Interviewer: What is the target?

Designer: A MATH domain-containing protein from Fagaceae, possibly just one domain of it. The binder is a nanobody.

Interviewer: The target sequence is: MIKEPPNRIMTWKIENFSKKDKVLYASQVYVVGELKWKILIYPNGFYNEAPKAISVFLDSVDCIAPDYKIFVDFKLRIRDQINNKHAEERAKHWFSASCNDWGFSQLLSRRDLEDASKGFLVDDTLIVEAEIMVMSTVK

The starting nanobody is: QVQLQESGGGLVQPGGSLRLSCAASGDISDIYGVGWYRQSPGKQRELVATITRGGRTYHVYSVKGRFTISRENAKNAWYLQMNSLKPEDTGVYYCHAIRLTGPDSWGQGTQVTVSS

Predicted complex (target, then binder):
């Protein structure tokens, strides 16, 4: 069953971004399509990549039953707060008990993040969004 | 809180194998991922391998092909299979949990000694 879920955009403001020194940060829980989600961010990038990019992933909080998969067509973006030229990528993924997060290891380069004219970091605040376009279940 | 307990260390000859185990207790739902770190005498603690709760793994170059990180969801346990061990692998191995809502958690460590 394919439906456009209500409240499909998850917006996470990350204040004091320059002071984020952990490998990984997680957003609050968002409910979309009666399922719980989080946005994950690696401020200095995912391990097998150079530490010059922001990595962002959509994470399914709910424990997915072993025989169930959830198909999700979604976008992840870091907002350009000045020029509306967002850093955005779209993915389709089957979320399951063995693979319950998906995303991009190189969503925004740190070079572009640190360029004030690019508008991604304003008042040391980064805005990260996940937008679910389509969600369906298959047993 | 999350408590981590390592086991499986010991003395082994070069070329041998060991399997380290990390058992978690407490608020396990808060764990996003687990990593193994090691500390050789006189050196800083260094990353060895990581695994997320979604199963994505990473191994540093020096252990790739020799070490394998894995997890067993039913037991809330993580493992580091170490094959083809070398003297430079000697050190204290620590289990590390990345927690979503609080400070990361560390185990107390288990000694691995590779010596002829």
């Amino acid at each position: 069953m394919i439906k456009e879920p209500p409240n499909r955009i998850m917006t996470w403001k990350i204040e004091n971004f320059s002071k984020k020194d952990k490998v990984l940060y997680a957003s609050q829980v968002y409910v979309v399509g009666e399922l719980k989600w989080k946005i994950l961010i690696y401020p200095n990038g995912f391990y097998n990549e150079a530490p010059k990019a922001i990595s962002v992933f959509l994470d399914s909080v709910d424990c997915i039953a072993p025989d169930y998969k959830i198909f999700v067509d979604f976008k992840l973006r870091i907002r350009d707060q000045i020029n509306n030229k967002h850093a955005e990528e779209r993915a389709k993924h089957w979320f399951s008990a063995s693979c319950n997060d998906w995303g991009f290891s190189q969503l925004l380069s740190r070079r572009d993040l640190e360029d004030a004219s690019k508008g991604f970091l304003v008042d040391d605040t980064l805005i990260v969004e996940a937008e679910i376009m389509v969600m369906s279940t298959v047993k | 809180q999350v408590q981590l307990q390592e086991s499986g260390g010991g003395l082994v000859q070069p070329g041998g194998s060991l399997r380290l185990s990390c058992a978690a207790s407490g608020d396990i739902s808060d764990i996003y991922g687990v990593g193994w770190y090691r500390q050789s005498p006189g050196k800083q603690r260094e990353l060895v391998a990581t695994i997320t709760r979604g199963g994505r793994t990473y191994h540093v170059y020096s252990v790739k092909g020799r070490f394998t990180i894995s997890r067993e969801n039913a037991k809330n346990a993580w493992y580091l299979q170490m094959n083809s061990l070398k003297p430079e692998d000697t050190g204290v191995y620590y289990c590390h949990a990345i927690r979503l809502t609080g400070p990361d958690s560390w185990g107390q460590g288990t000694q691995v000694t590779v010596s002829s």

Where is the site?

Designer: On a patch of target strands and adjoining loops. All structures and binding effects here are computed and would need testing in the lab. Numbering runs sequentially along each chain, without an antibody scheme.

Interviewer: The start is our baseline. Is Y32F+G54A+G55S bad news for binding?

Designer: Yes, predicted binding suffers. CDR1 loses a hydroxyl and two CDR2 glycines gain side chains, but neither version docks convincingly, so contacts can't explain it.

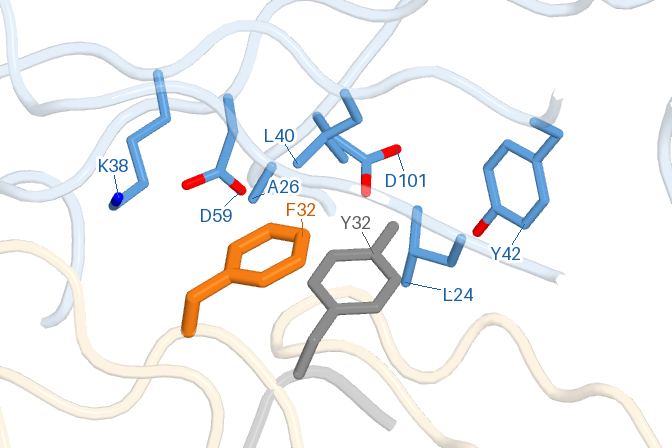
Y32F near target L24, L40 and D59, with the old side chain gray, the new orange and target residues blue. Throughout, dashed lines are the polar contacts of just the one model drawn; only those that persist from model to model count as bonds in the text.

Interviewer: Relative to the baseline, is Y32V+T50N+L100E tighter or looser?

Designer: Looser, as modelled. These alter all three CDRs, again without a reliable pose to interpret.

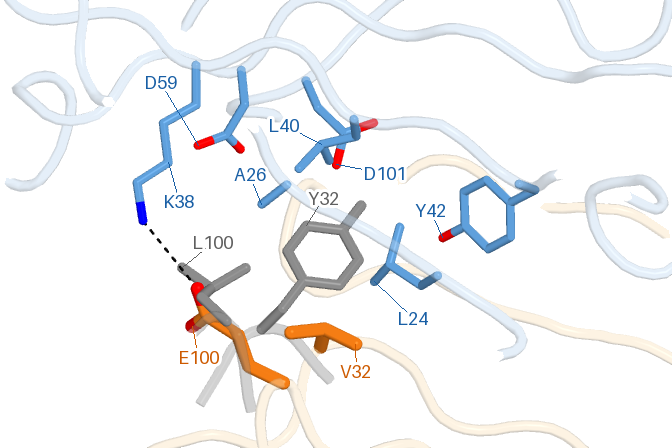
Y32V and L100E near target L24, A26 and K38.

Interviewer: Does binding get worse or better with R53S?

Designer: Worse, the prediction says. CDR2 loses a positive charge, though its placement remains uncertain.

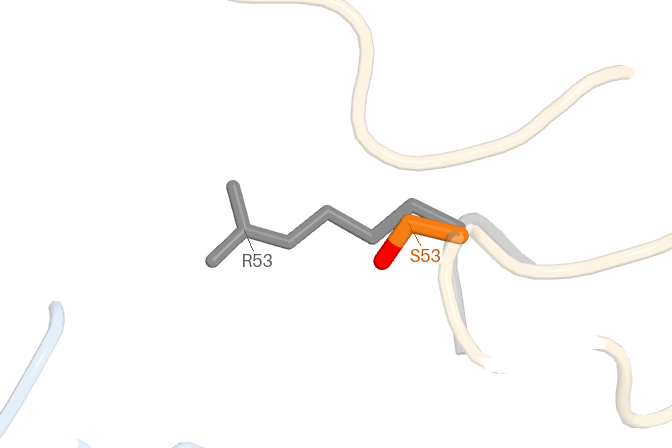
R53S, with the old binder laid onto the new pose and no target residue close enough to draw.

Interviewer: Is T52S+L100F bad news?

Designer: No, predicted binding rises, and this becomes the baseline. A credible pose appears, with F100 in CDR3 against target A26 and S52 in CDR2 grazing target D101. Either substitution could be responsible.

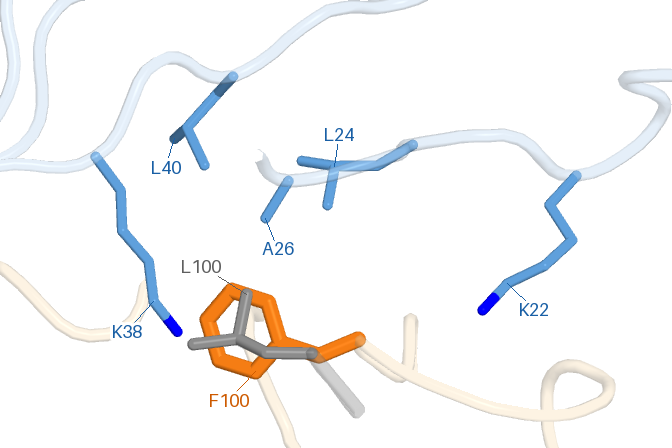
L100F near target K22, L24 and A26.

Interviewer: Is R53E+G54N+F100A tighter or looser?

Designer: Far looser in the prediction, with no dependable pose. Binder R53 had a salt bridge to target D59 and a hydrogen bond to the target's S60 backbone, while G54 bonded backbone to backbone with target C99. Glutamate could repel D59, and alanine offers target A26 less surface, but the effects aren't separable.

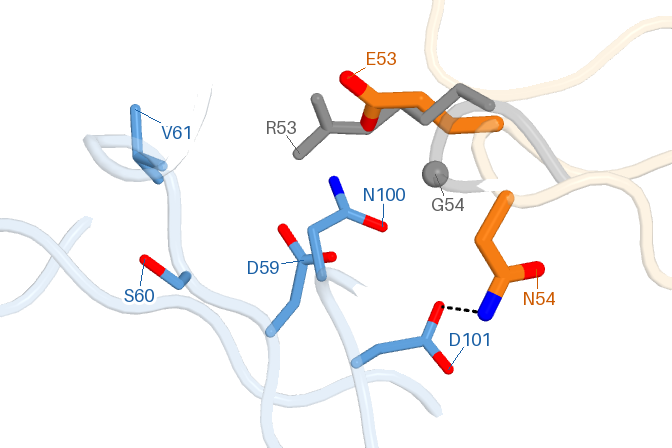
R53E and G54N near target D59, S60 and D101.

Interviewer: Does R99S make binding worse or better?

Designer: Better, by the computation, so we keep it. This CDR3 position bonds to target K22 through its backbone either way. Removing a positive charge near that lysine may help.

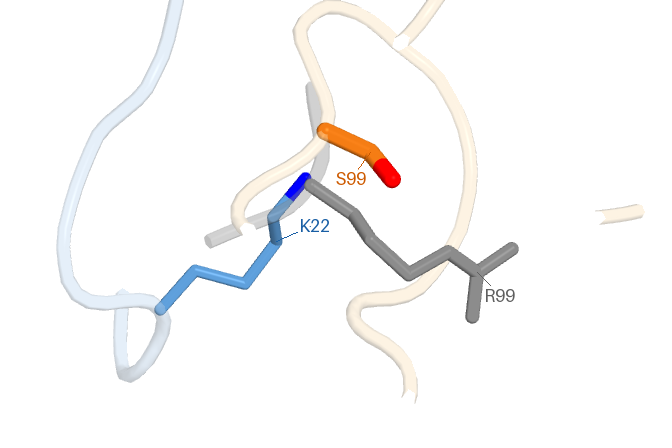
R99S beside target K22.

Interviewer: Does R53S+D104I hurt?

Designer: Yes, predicted binding falls sharply and the docking becomes unreliable. Two salt bridges go at once: binder R53 to target D59, and binder D104, in CDR3, to target K22.

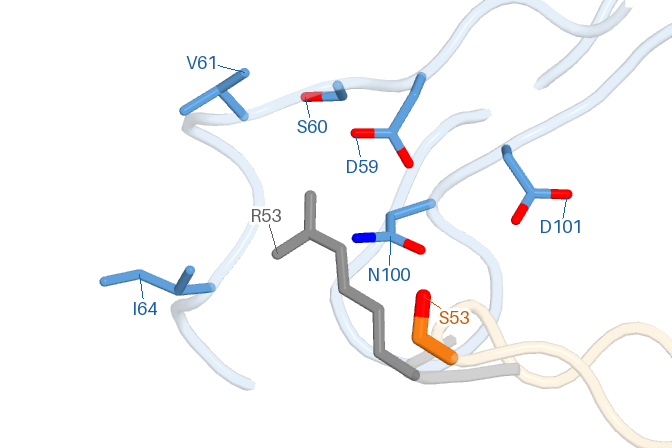
R53S near target D59 and S60.

Interviewer: Tighter or looser with T50N+I98P+F100L+T101D?

Designer: Tighter, as modelled, and all four carry forward. N50 in CDR2 adds target F46 to its Y47 contact. In CDR3, P98 keeps target V23 and L24 but leaves Y47, L100 spreads across target L24, Y25 and A26, and D101 has no lasting contact where threonine brushed target K22.

The pose shifts too: target D101 trades bonds with binder Y32 and R56 for bonds with S52 and G54. No single substitution can claim the gain.

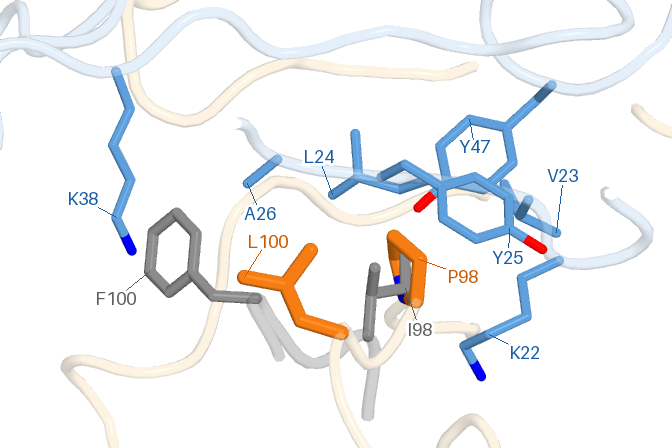
F100L and I98P near target V23, L24, Y25 and A26.

Interviewer: Is binding worse or better with R53T+G54S?

Designer: Much worse, computationally. T53 hydrogen-bonds to target N100, but the D59 salt bridge is gone. S54 touches target C99 and still bonds to target D101, while binder S52 loses its own bond there. Those polar contacts apparently can't replace arginine's charge and reach.

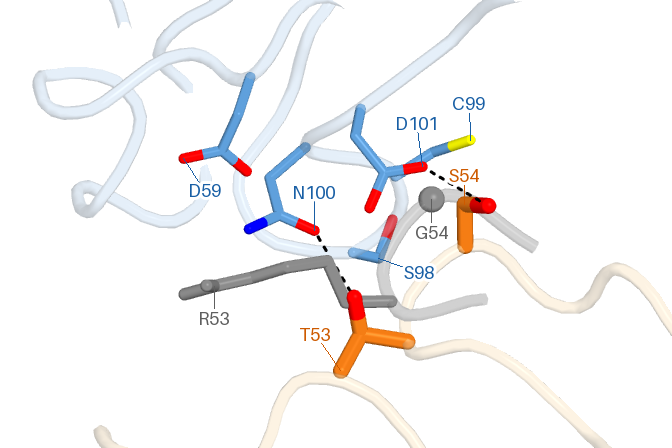
R53T and G54S near target D59, N100 and D101.

Interviewer: Is G54Q bad news?

Designer: Yes, expected binding suffers. Glutamine rests on target C99 and D101, but both the glycine's backbone bond and binder S52's bond to D101 vanish. Although binder R53 gains a salt bridge there, this turn seems to fit best without a side chain at 54.

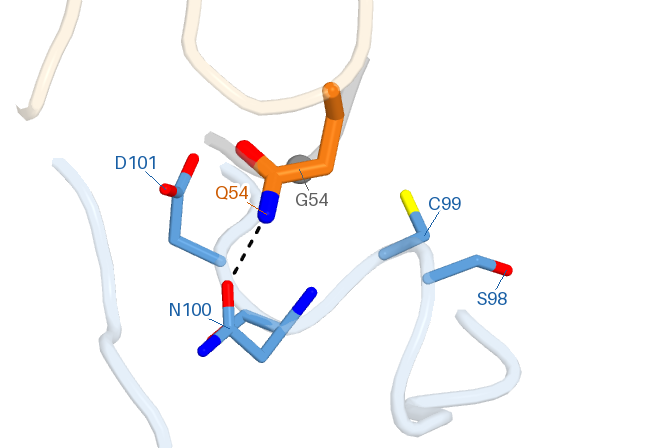
G54Q near target C99 and D101.

Interviewer: Is R56G+L100T tighter or looser?

Designer: Tighter in the model, giving a new baseline. In CDR2, arginine lay against target F57 and W102 and bonded to the G103 backbone, whereas glycine only skims target F46. T100 keeps leucine's three partners. The gain may be indirect, since binder Y32, Y61 and D104 newly engage target D59, E49 and K22, respectively.

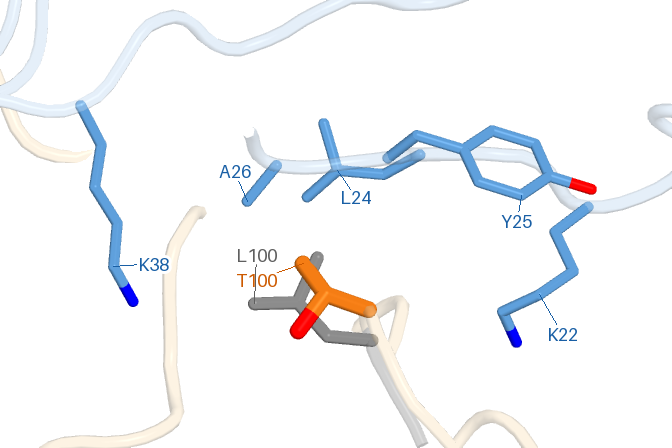
L100T near target L24, Y25 and A26.

Interviewer: Worse or better with R53S+G56R+P98I+T100E?

Designer: Far worse, in prediction, with no trustworthy pose. Two substitutions restore earlier residues, one removes the partner of target D59, and one puts charge where threonine met target L24, Y25 and A26. The blame can't be divided.

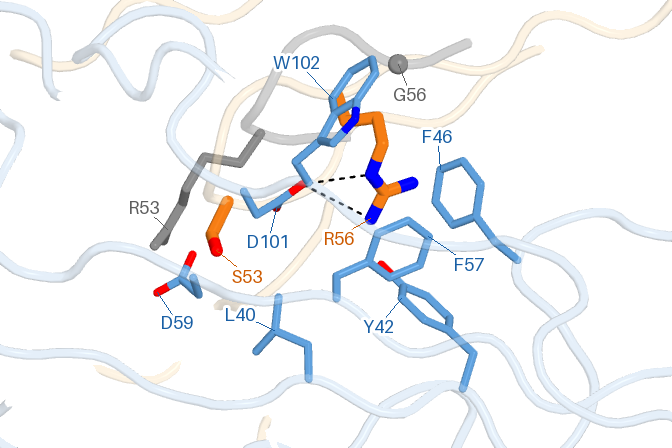
G56R and R53S near target F57, D59 and W102.

Interviewer: Is T100A bad for binding?

Designer: Yes, modelled binding drops. Threonine sits against target L24, Y25 and A26, while alanine merely brushes K22, L24 and A26. It is probably too small to cover the patch.

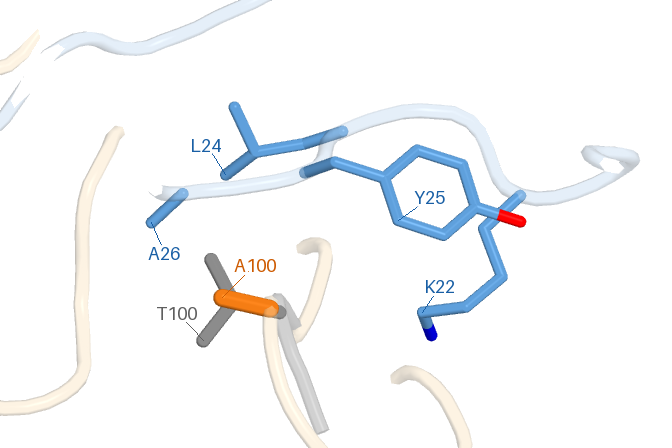
T100A near target L24, Y25 and A26.

Interviewer: Is S99K+T100D tighter or looser?

Designer: Looser, as computed. K99 keeps the backbone bond but returns positive charge near target K22. D100 holds target Y25 and A26 yet loses L24, perhaps because a carboxylate suits leucine poorly. Binder Y32 also leaves target D59.

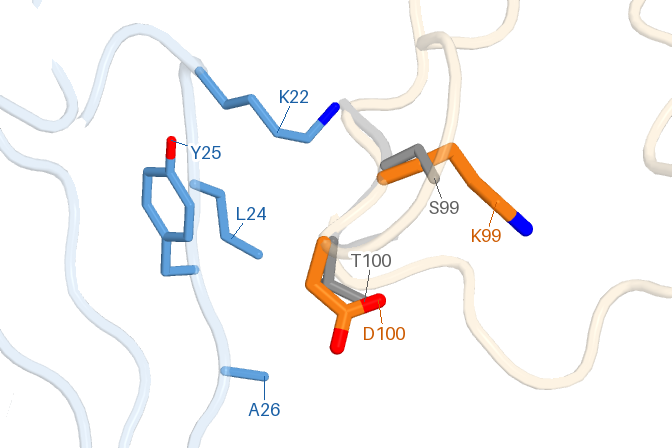
T100D and S99K near target K22, L24, Y25 and A26.

Interviewer: Does binding get worse or better with Y32F+G56Y+Y58W?

Designer: Better, by prediction, and all three join the baseline. F32 gives up a hydrogen bond to target K38 but stays on L24, L40 and D59. Y56, replacing an almost contactless glycine, covers target F46, F57, W102, G103 and S105, and hydrogen-bonds to S105. W58 in CDR2 retains target F46, Y47 and E49 and adds N48. Broader packing on aromatic surface plausibly helps, though no substitution is isolated.

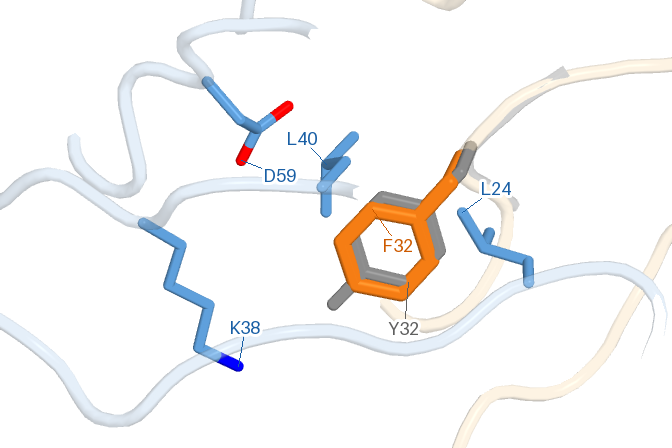
Y32F near target L24, K38, L40 and D59.

Interviewer: Is R53Y+S99D bad news?

Designer: Yes, predicted binding weakens. D99 preserves the backbone bond to target K22. Y53 touches target N100 and bonds through its backbone to target D101, but can't form the D59 salt bridge, the likelier cost.

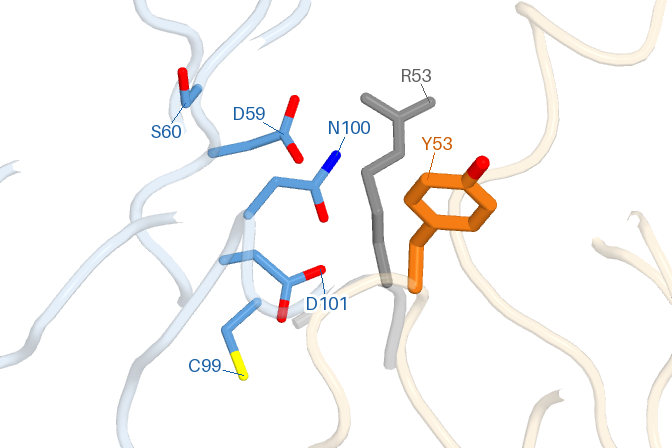
R53Y near target D59, N100 and D101.

Interviewer: Tighter or looser with W58S+D104S?

Designer: Looser, as modelled. S58 still meets target F46 and Y47 but loses N48 and E49, hydrogen bond included. Position 104 had only faint contacts, yet binder S99 and G102 lose their backbone bonds to target K22, with T100 gaining one. Either site could matter.

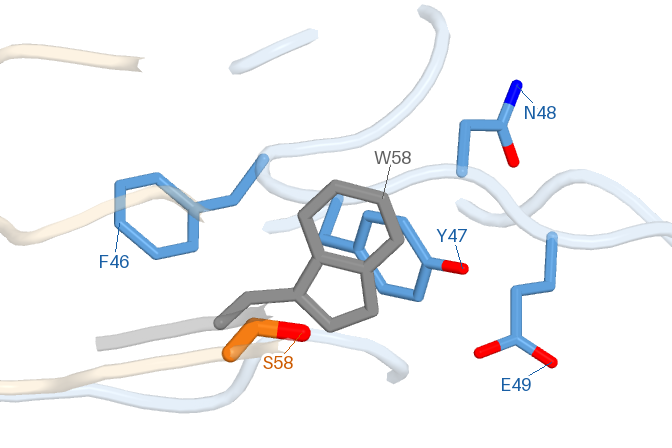
W58S near target F46, Y47, N48 and E49.

Interviewer: Is binding worse or better with Y56M?

Designer: Neither: predicted binding is about level, and the baseline stays. Methionine keeps only target F57 and W102, suggesting that covering those rings matters more than tyrosine's bonds to target S105.

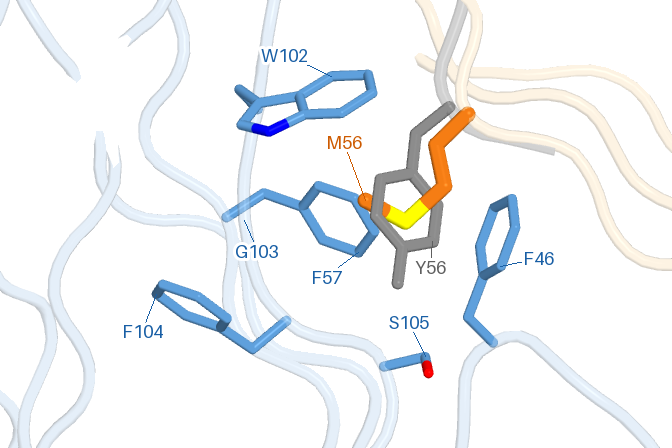
Y56M near target F57, W102 and S105.

Interviewer: Which design is best overall?

Designer: The one carrying Y32F+T50N+T52S+R56Y+Y58W+I98P+R99S+L100T+T101D. It has a confident modelled interface and is predicted to bind far better than the start.

Its sequence is: QVQLQESGGGLVQPGGSLRLSCAASGDISDIFGVGWYRQSPGKQRELVANISRGGYTWHVYSVKGRFTISRENAKNAWYLQMNSLKPEDTGVYYCHAPSTDGPDSWGQGTQVTVSS

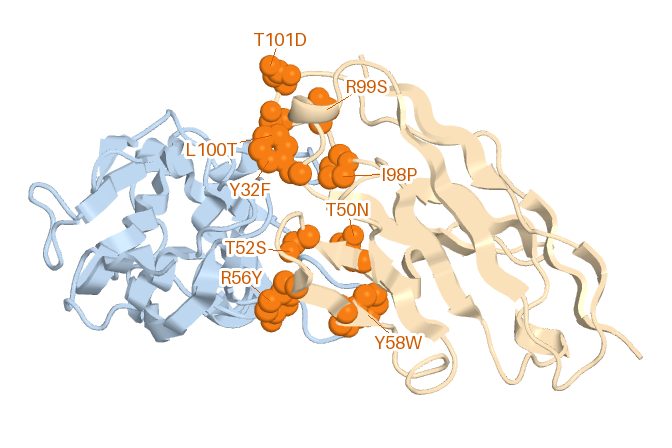
The final complex, target pale blue and binder pale orange, with side chains that differ from the start as orange spheres.

Interviewer: So what does this target want?

Designer: In CDR2, the predictions favor arginine at 53 facing target D59, with S52 and G54 bonding to target D101. They favor tyrosine or methionine at 56 over target F57 and W102, and a large aromatic at 58 along target F46 to E49, a stretch also held by N50 and framework residues L47, V60 and Y61.

Around target L24, they favor F32, P98 and a medium-sized, uncharged residue such as threonine at 100, with serine at 99 and its backbone bonded to target K22.

They argue against replacing binder R53, adding a side chain at 54, or putting alanine or an acid at 100, and more tentatively against positive charge at 99 or losing D104. Many of these preferences come from combined substitutions, so their individual weights remain uncertain.